User: The target is a DUF4326 domain-containing protein from the Terrabacteria group, possibly just one domain of it: MQKVVNRRKDREEVYIGRGSKWGNPFKVGEHGAKGECVQLFTEWICRGEGRYLLNQLGELEGKTLGCYCAPKGGTDHTHRPWVCHGQVLLALLQHRRAKLSRRAAA

The starting binder is a nanobody: EVQLQESGGGLVQAGGSLRLSCAASGSISRIISTGWYRQAPGKQREVVAVILSSGTTGYVDSVKGRFTISRDNAKNTVYLQMNSLKPEDTAVYYCNVPLSTRPSKYEWGKGTLVTVSS

Predicted starting complex, target first:
């Protein structure tokens, strides 16, 4: 199962934090609390200007993601509540894999 | 309230270049993201390029390497440099500058027409 790790503690294969195109543009404290910023990121990537990234998710497939917002030891989309936008990306990757499996079986 | 004015469109031969401008009537320095969109006849409006408040840019695959989005905060203007234009780039181009921190309803201008002839 793919994970998002804290790059202070672990090595990632793809950086998804600030400065990358995968970064959460919503800042805790400025745009809301931690959970709110994850929610705002979800809305932005799914329905907002970030939705072009949905067609580029293949770049992340099978890779360990890294940022500074992931907890020590890493996490994934199955661990609630979500505290890192990387969990949103992992959920989108899982949804994409499920869609591709349905298309291949048809 | 921010009003947007797109300009710079026109007729150009394939392989040519155009620079689109999106002038905003208010400050854009605090905007989370700004984007260029396009709508070809009979098609839905689609994202072309995005620039984040951090300066990070992103592009749809069909324009990557040919188009460059940039921002001049002092002039409250976002640009789209379009190189190596193709007939399939023909569309009305729109900019959008969200006025809030939430991704919600966009206010669309009239756009600027780009026609690329073969």
């Amino acid at each position: 199962m793919q994970k998002v790790v804290n790059r202070r503690k672990d090595r990632e294969e793809v950086y998804i934090g600030r400065g990358s195109k995968w970064g959460n543009p919503f800042k805790v404290g400025e745009h809301g609390a931690k959970g709110e910023c994850v929610q705002l990121f979800t809305e932005w990537i799914c329905r907002g200007e970030g939705r072009y990234l949905l067609n580029q998710l293949g770049e992340l497939e099978g890779k360990t993601l890294g940022c500074y917002c992931a907890p020590k030891g890493g996490t994934d989309h199955t661990h609630r509540p979500w505290v890192c936008h990387g969990q949103v990306l992992l959920a989108l990757l899982q949804h994409r894999r499920a869609k591709l499996s349905r298309r291949a079986a048809a | 309230e921010v009003q947007l004015q797109e300009s710079g469109g026109g007729l150009v031969q394939a392989g040519g270049s155009l620079r689109l401008s999106c002038a905003a009537s208010g400050s854009i320095s605090r905007i989370i993201s700004t984007g260029w969109y396009r709508q070809a006849p009979g098609k839905q409006r689609e994202v072309v390029a995005v620039i984040l408040s951090s300066g990070t840019t992103g592009y749809v695959d069909s324009v990557k390497g040919r188009f460059t989005i940039s921002r001049d905060n002092a002039k409250n203007t976002v640009y789209l440099q379009m190189n190596s234009l193709k007939p399939e780039d023909t569309a009305v181009y729109y900019c959008n500058v969200p006025l809030s921190t939430r991704p919600s309803k966009y206010e669309w201008g009239k756009g600027t027409l780009v026609t690329v002839s073969s």

Where does it sit?

Reply: All structures and binding effects here are inferred by computation, not observed. Numbering runs sequentially along each chain, with no antibody scheme.

The site combines target loops, including P25, F26, H31 and E49, with helical residues such as L40, W44, Y52 and Q56. Binder S33, Y37 and Y106 hydrogen-bond to target E49, as do the backbones of binder T34 and G35. This design is our initial baseline, the best so far against which each variant is compared.

User: How would affinity compare with S33→R and Y106→R?

Reply: Predicted affinity is far lower. S33 in CDR1 hydrogen-bonds to target W44 and E49, while Y106 in CDR3 rests on E49 and bonds to its backbone. The variant has no reliable pose. Arginine might seem suited to a glutamate, but could be too long here.

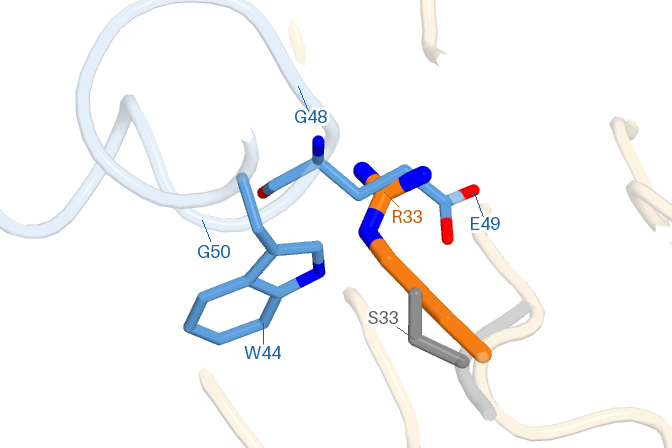
S33→R laid onto the baseline pose near target W44 and E49, with old side chains gray, new ones orange and target residues blue. Dashes in these pictures mark polar contacts in a single prediction; a bond that most other predictions lack is treated as absent in the text.

User: Do P103→S and Y106→D improve the fit?

Reply: No, predicted binding is about unchanged, so the baseline stays. P103 in CDR3 lies against target E43 and W44. Neither replacement keeps a steady contact, and binder S33 stops packing on W44. Those interactions appear dispensable in this design.

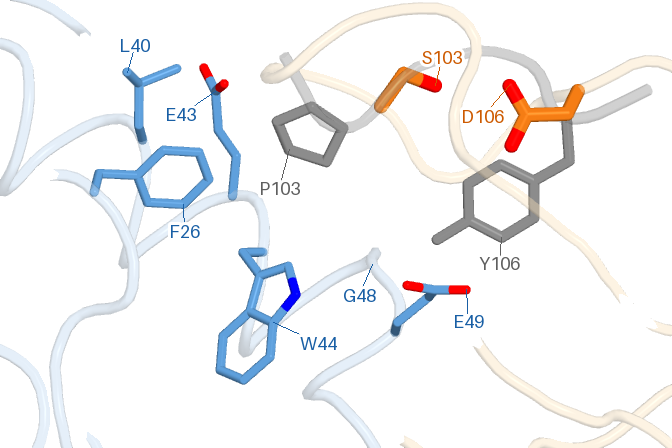
P103→S and Y106→D near target E43, W44 and E49.

User: Does binding drop with S33→M and T56→L?

Reply: Yes, it is predicted to drop sharply, with no dependable pose. Methionine cannot replace the hydroxyl that S33 offers target W44 and E49. T56 in CDR2 only grazes target G19, S20 and K21, so the serine seems the likelier loss.

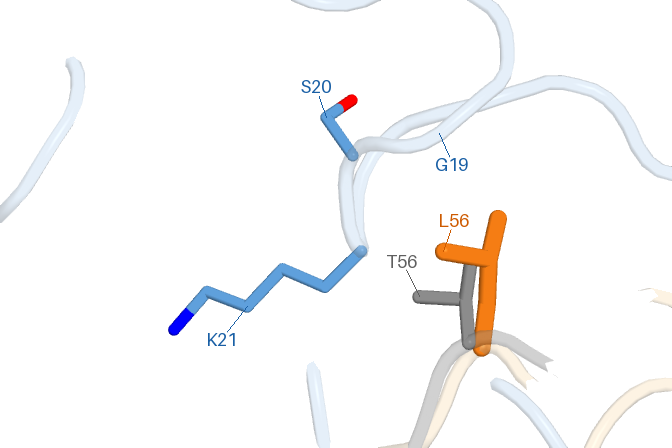
T56→L laid onto the baseline pose near target G19, S20 and K21.

User: Where would V50→A, G58→E, P98→T and T101→I leave affinity?

Reply: Far lower in the prediction, and the pose is uncertain. In CDR2, V50 packs against target E49 and Y52, and G58 brushes Y52. In CDR3, P98 meets target E49, and T101 skims F26 and L40. Lost packing or crowding could be responsible.

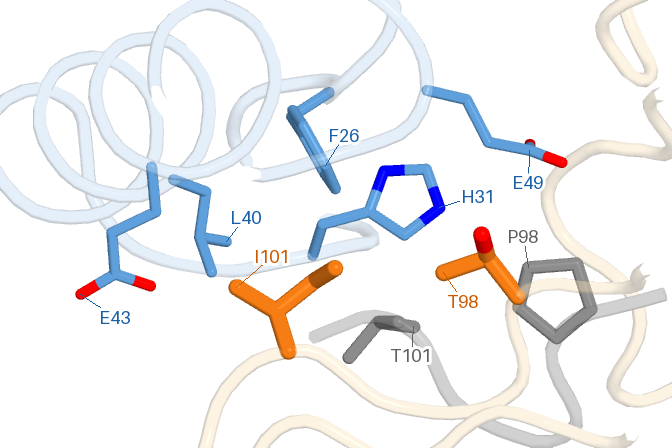
T101→I and P98→T laid onto the baseline pose near target F26, L40 and E49.

User: Is the interface better with L52→R, T56→I, P98→L and S100→F?

Reply: Yes, predicted binding improves greatly, and this becomes the baseline. L52 in CDR2 packs on target W44. Arginine keeps that contact, adds P25 and hydrogen-bonds to the target backbone at K21 and G23, plausibly because its long side chain can reach the carbonyls. I56 settles on target G19, and F100 in CDR3 meets H31, where serine had no steady partner.

L98 makes only glancing contact, binder I32 leaves target P25 and H31, and S33 loses its bond to W44. No single mutation can take the credit.

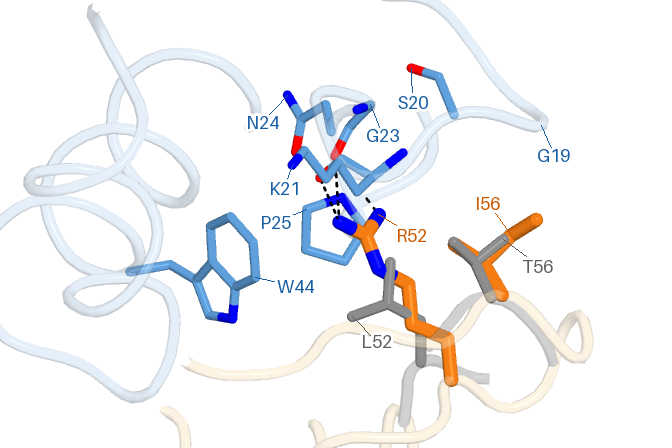
L52→R and T56→I near target G19, K21, G23, P25 and W44.

User: Do R52→Y, G58→V, L98→W and F100→S weaken binding?

Reply: Yes, severely in the model, which finds no convincing pose. The design gives up arginine's bonds to target K21 and G23 and the ring against H31. It also adds bulk at binder 58 and 98, which previously just brush the target.

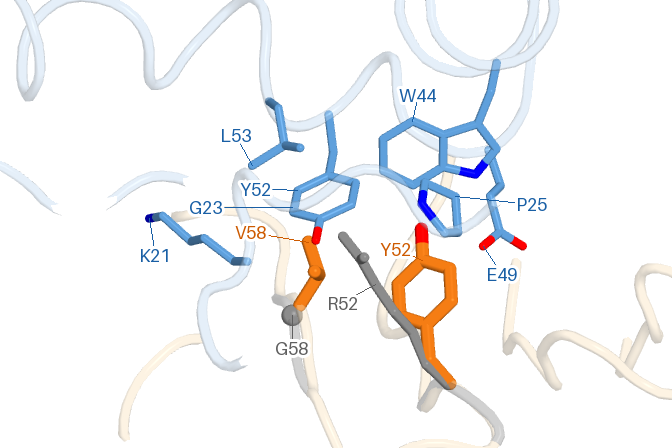
R52→Y and G58→V laid onto the baseline pose near target K21, G23 and Y52.

User: How does affinity fare with R52→Y, G58→A, Y59→V and Y106→L?

Reply: It is computed to be much lower, without a settled pose. The side chains bonding to the target backbone at K21, G23 and E49 are replaced. Y59 in CDR2 bonds to target Q56 through its own backbone, which valine could in principle still do.

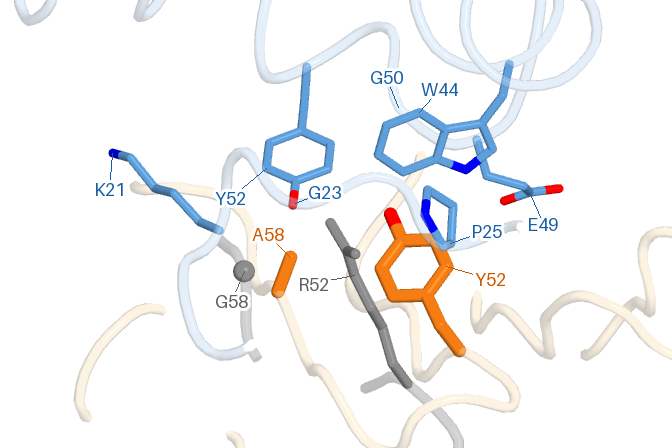
R52→Y and G58→A near target K21, G23 and Y52.

User: Do S33→G and S104→W make a better match?

Reply: No, predicted binding is much worse. Glycine loses the hydrogen bond to target E49 and hardly reaches it. S104 in CDR3 skims target F26 and L40, whereas tryptophan lies against E43 and G48. That packing may not repay the lost bond, or the ring may itself fit poorly.

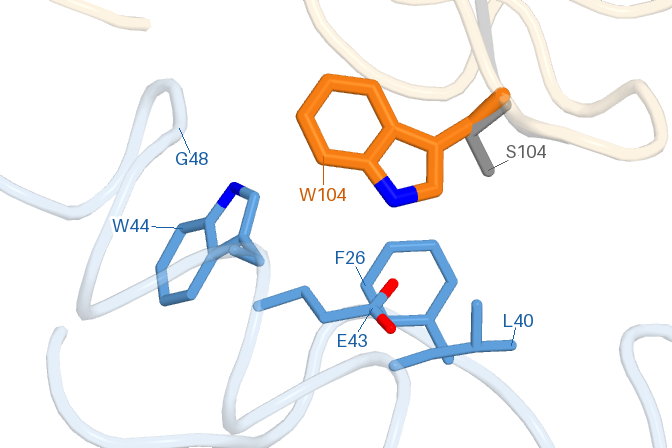
S104→W near target F26, L40, E43 and G48.

User: Does binding fall with S33→T, R52→K, G58→S and Y106→W?

Reply: Yes, the predicted fall is large, and no pose is trustworthy. The mutations look conservative, but lysine lacks arginine's broad bonding group for target K21 and G23. The others add bulk beside target E49 and Y52, suggesting that shape matters as well as chemical class.

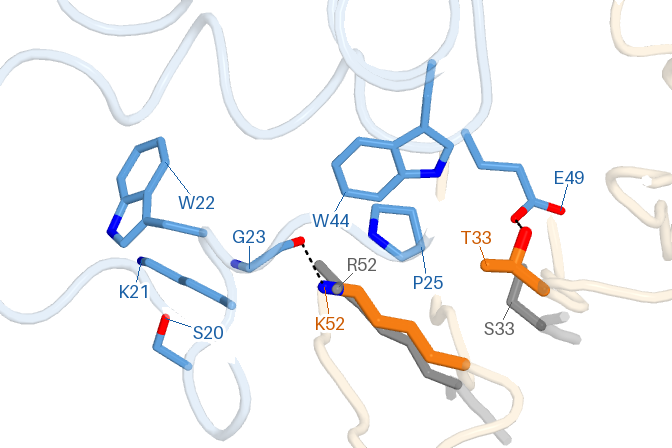
R52→K and S33→T near target K21, G23, W44 and E49.

User: What happens to affinity with G58→D and Y59→E?

Reply: Expected affinity is far lower, with no clear pose. These acids replace residues beside target Y52 and Q56. Added charge may be unwelcome, or losing glycine may strain the backbone that bonds to Q56.

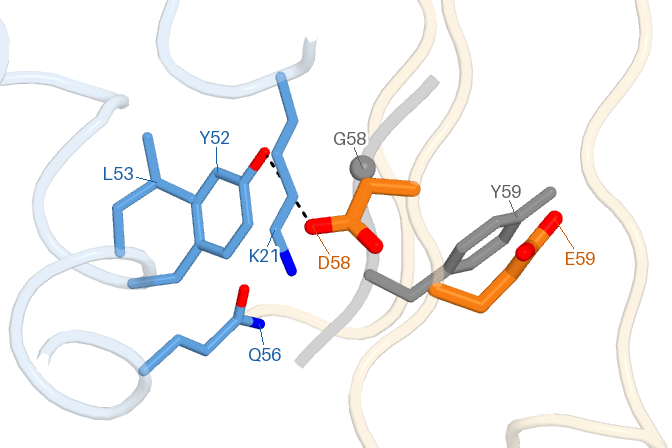
G58→D and Y59→E near target Y52 and Q56.

User: Do T101→L and S104→V improve complementarity?

Reply: Yes, predicted binding improves, and both enter the baseline. V104 packs on target F26, which serine only grazes, and a compact hydrophobic group plausibly suits that ring. Position 101 has no steady contact before or after, so its contribution is unclear.

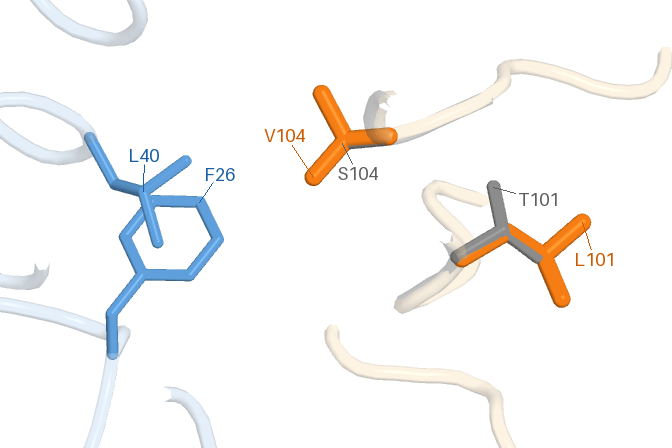
S104→V and T101→L near target F26 and L40.

User: Is binding reduced by R52→L and Y106→Q?

Reply: Yes, heavily in the prediction, and the pose is unresolved. Leucine cannot hydrogen-bond to target K21 and G23, and glutamine removes the ring from E49. The starting design does have a pose with L52, so the combination probably matters.

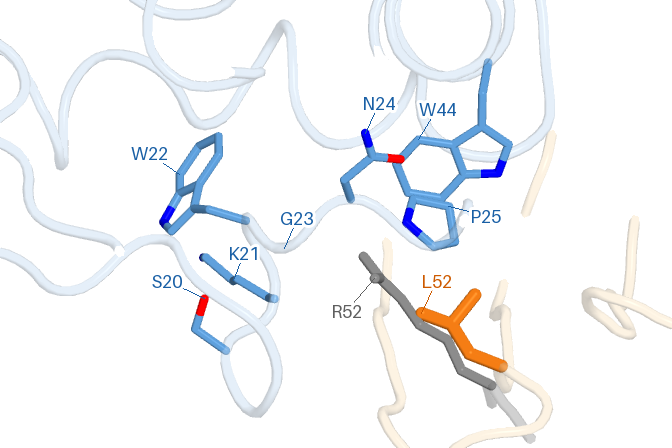
R52→L near target K21, G23, P25 and W44.

User: How would S54→N and P103→S affect affinity?

Reply: Predicted affinity is higher, and both are carried forward. Neither CDR2 position 54 nor position 103 now has a steady target contact, with either side chain. Binder I32 regains target P25, perhaps through a loop adjustment, but the contacts don't fully explain the gain.

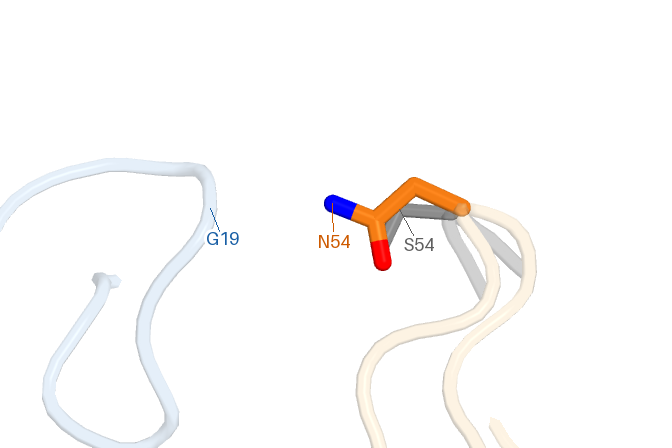
S54→N near target G19.

User: Is the fit improved by I32→P, S33→I, G58→P and F100→L?

Reply: No, modelled binding is far worse, with no credible pose. In this baseline, I32 in CDR1 covers target P25, F26 and H31, and F100 covers H31 and L40. Both are replaced, the hydroxyl for target E49 goes, and the prolines may distort the backbone.

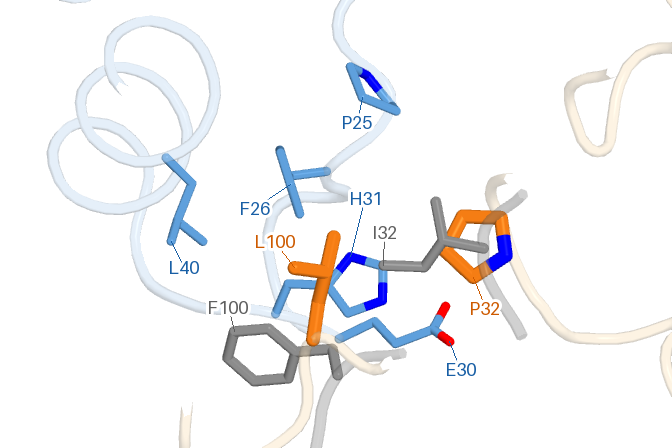
F100→L and I32→P laid onto the baseline pose near target P25, F26, H31 and L40.

User: Does binding decline with F100→N and Y106→S?

Reply: Yes, steeply in the prediction. N100 stays on target H31 and bonds to the E30 backbone, but loses L40. S106 lets go of target E49, and binder I32 leaves P25. Binder Y37 and V104 gain packing on target E49 and L40 respectively, apparently too little to replace the aromatic rings.

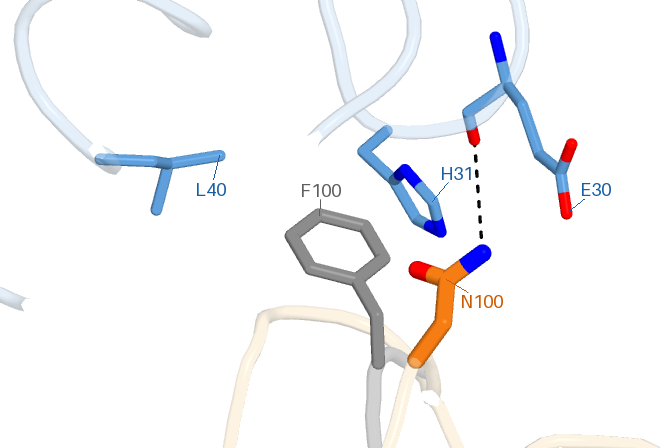
F100→N near target E30, H31 and L40.

User: How does a design with R52→H and F100→V compare in affinity?

Reply: It is predicted to be far weaker and has no firm pose. Histidine probably falls short of the target backbone at K21 and G23, while valine offers less surface to H31 and L40.

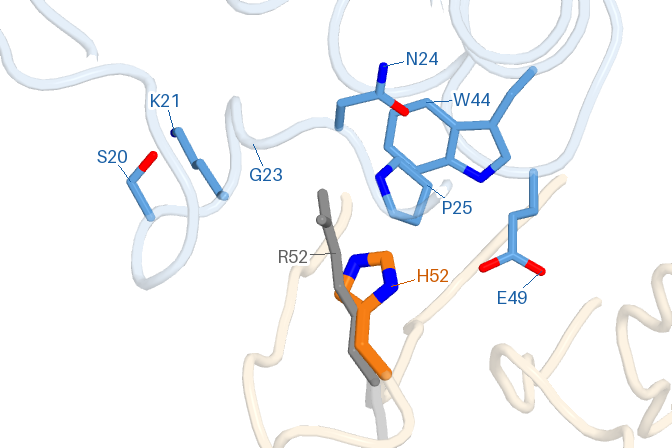
R52→H near target K21, G23 and W44.

User: Do R52→L and F100→N suit the interface better?

Reply: No, computed binding is much worse, and the placement is uncertain. This removes both the bonds to target K21 and G23 and the ring on H31 and L40. The earlier N100 design keeps R52 and retains a pose, hinting that arginine helps anchor the binder.

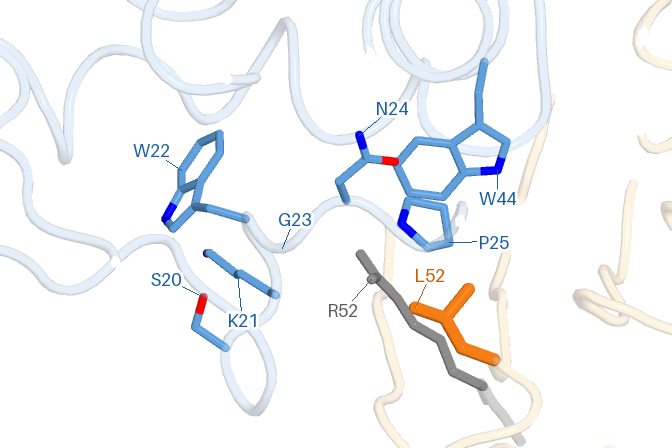
R52→L near target K21, G23 and W44.

User: Does binding suffer with V50→N and R52→E?

Reply: Yes, greatly in the model, with no reliable pose. Asparagine puts a polar group where valine packs on target E49 and Y52. Glutamate cannot donate hydrogen bonds to the K21 and G23 carbonyls, and may be repelled by E49.

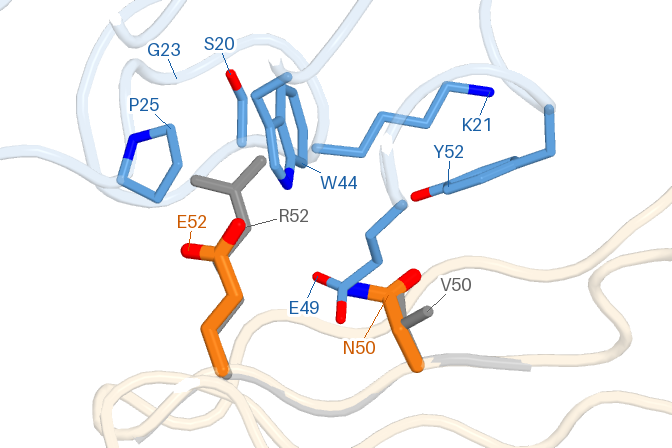
R52→E and V50→N laid onto the baseline pose near target K21, G23, E49 and Y52.

User: What would S33→I and Y106→T do to affinity?

Reply: Predicted affinity is far lower. I33 packs on target P25 and W44 but forfeits the bond to E49, and T106 has no steady contact. Binder V47 and V50 also leave target E49, and R52 leaves W44. New packing by binder Y37, L98 and V104 apparently cannot compensate.

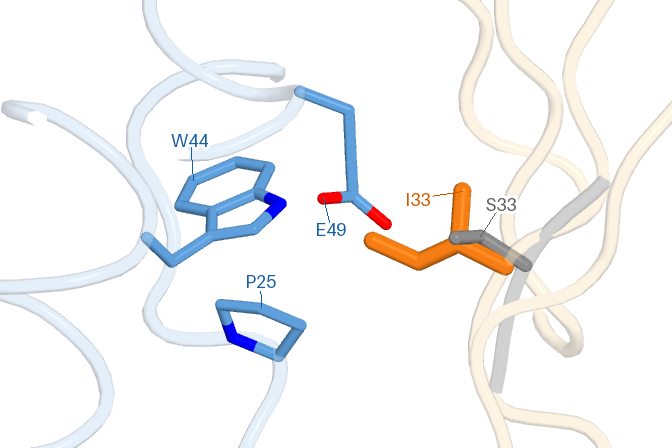
S33→I near target P25, W44 and E49.

User: Which design is best overall?

Reply: The one carrying L52→R, S54→N, T56→I, P98→L, S100→F, T101→L, P103→S and S104→V. It has a confidently modelled interface and is predicted to bind far better than the start: EVQLQESGGGLVQAGGSLRLSCAASGSISRIISTGWYRQAPGKQREVVAVIRSNGITGYVDSVKGRFTISRDNAKNTVYLQMNSLKPEDTAVYYCNVLLFLRSVKYEWGKGTLVTVSS

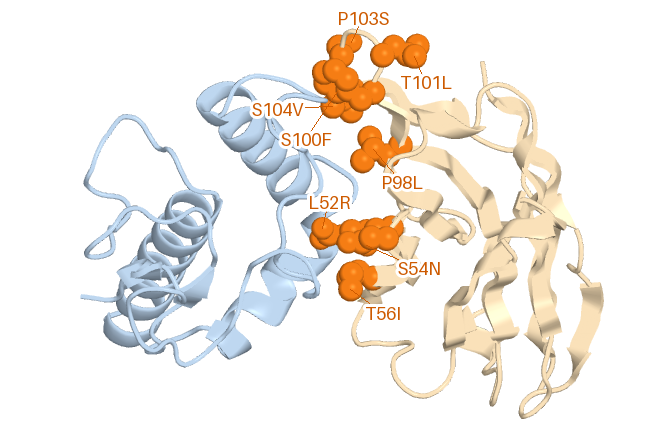
The final complex, with the target pale blue, the binder pale orange and side chains that differ from the start as orange spheres.

User: What does this target want from a binder?

Reply: The predictions favor a small hydroxyl at binder 33 for target E49, and arginine at 52 to reach the K21 and G23 backbone while lying on W44. Around these they favor hydrophobic packing: binder I32 on target P25, F26 and H31, V47 and V50 on E49 and Y52, I56 on G19, F100 on H31 and L40, and V104 on F26.

Binder Y106 holds target E49, although an early design tolerates its loss. In the framework, binder D61 joins the Y59 backbone in bonding to target Q56, and K64 forms a salt bridge with E59 despite sitting near the like-charged K21.

The predictions argue against replacing binder S33, R52 or F100, making V50 smaller or polar, or adding any side chain at G58. Every design doing so fares far worse, but mutations always come in groups, so each preference remains an inference.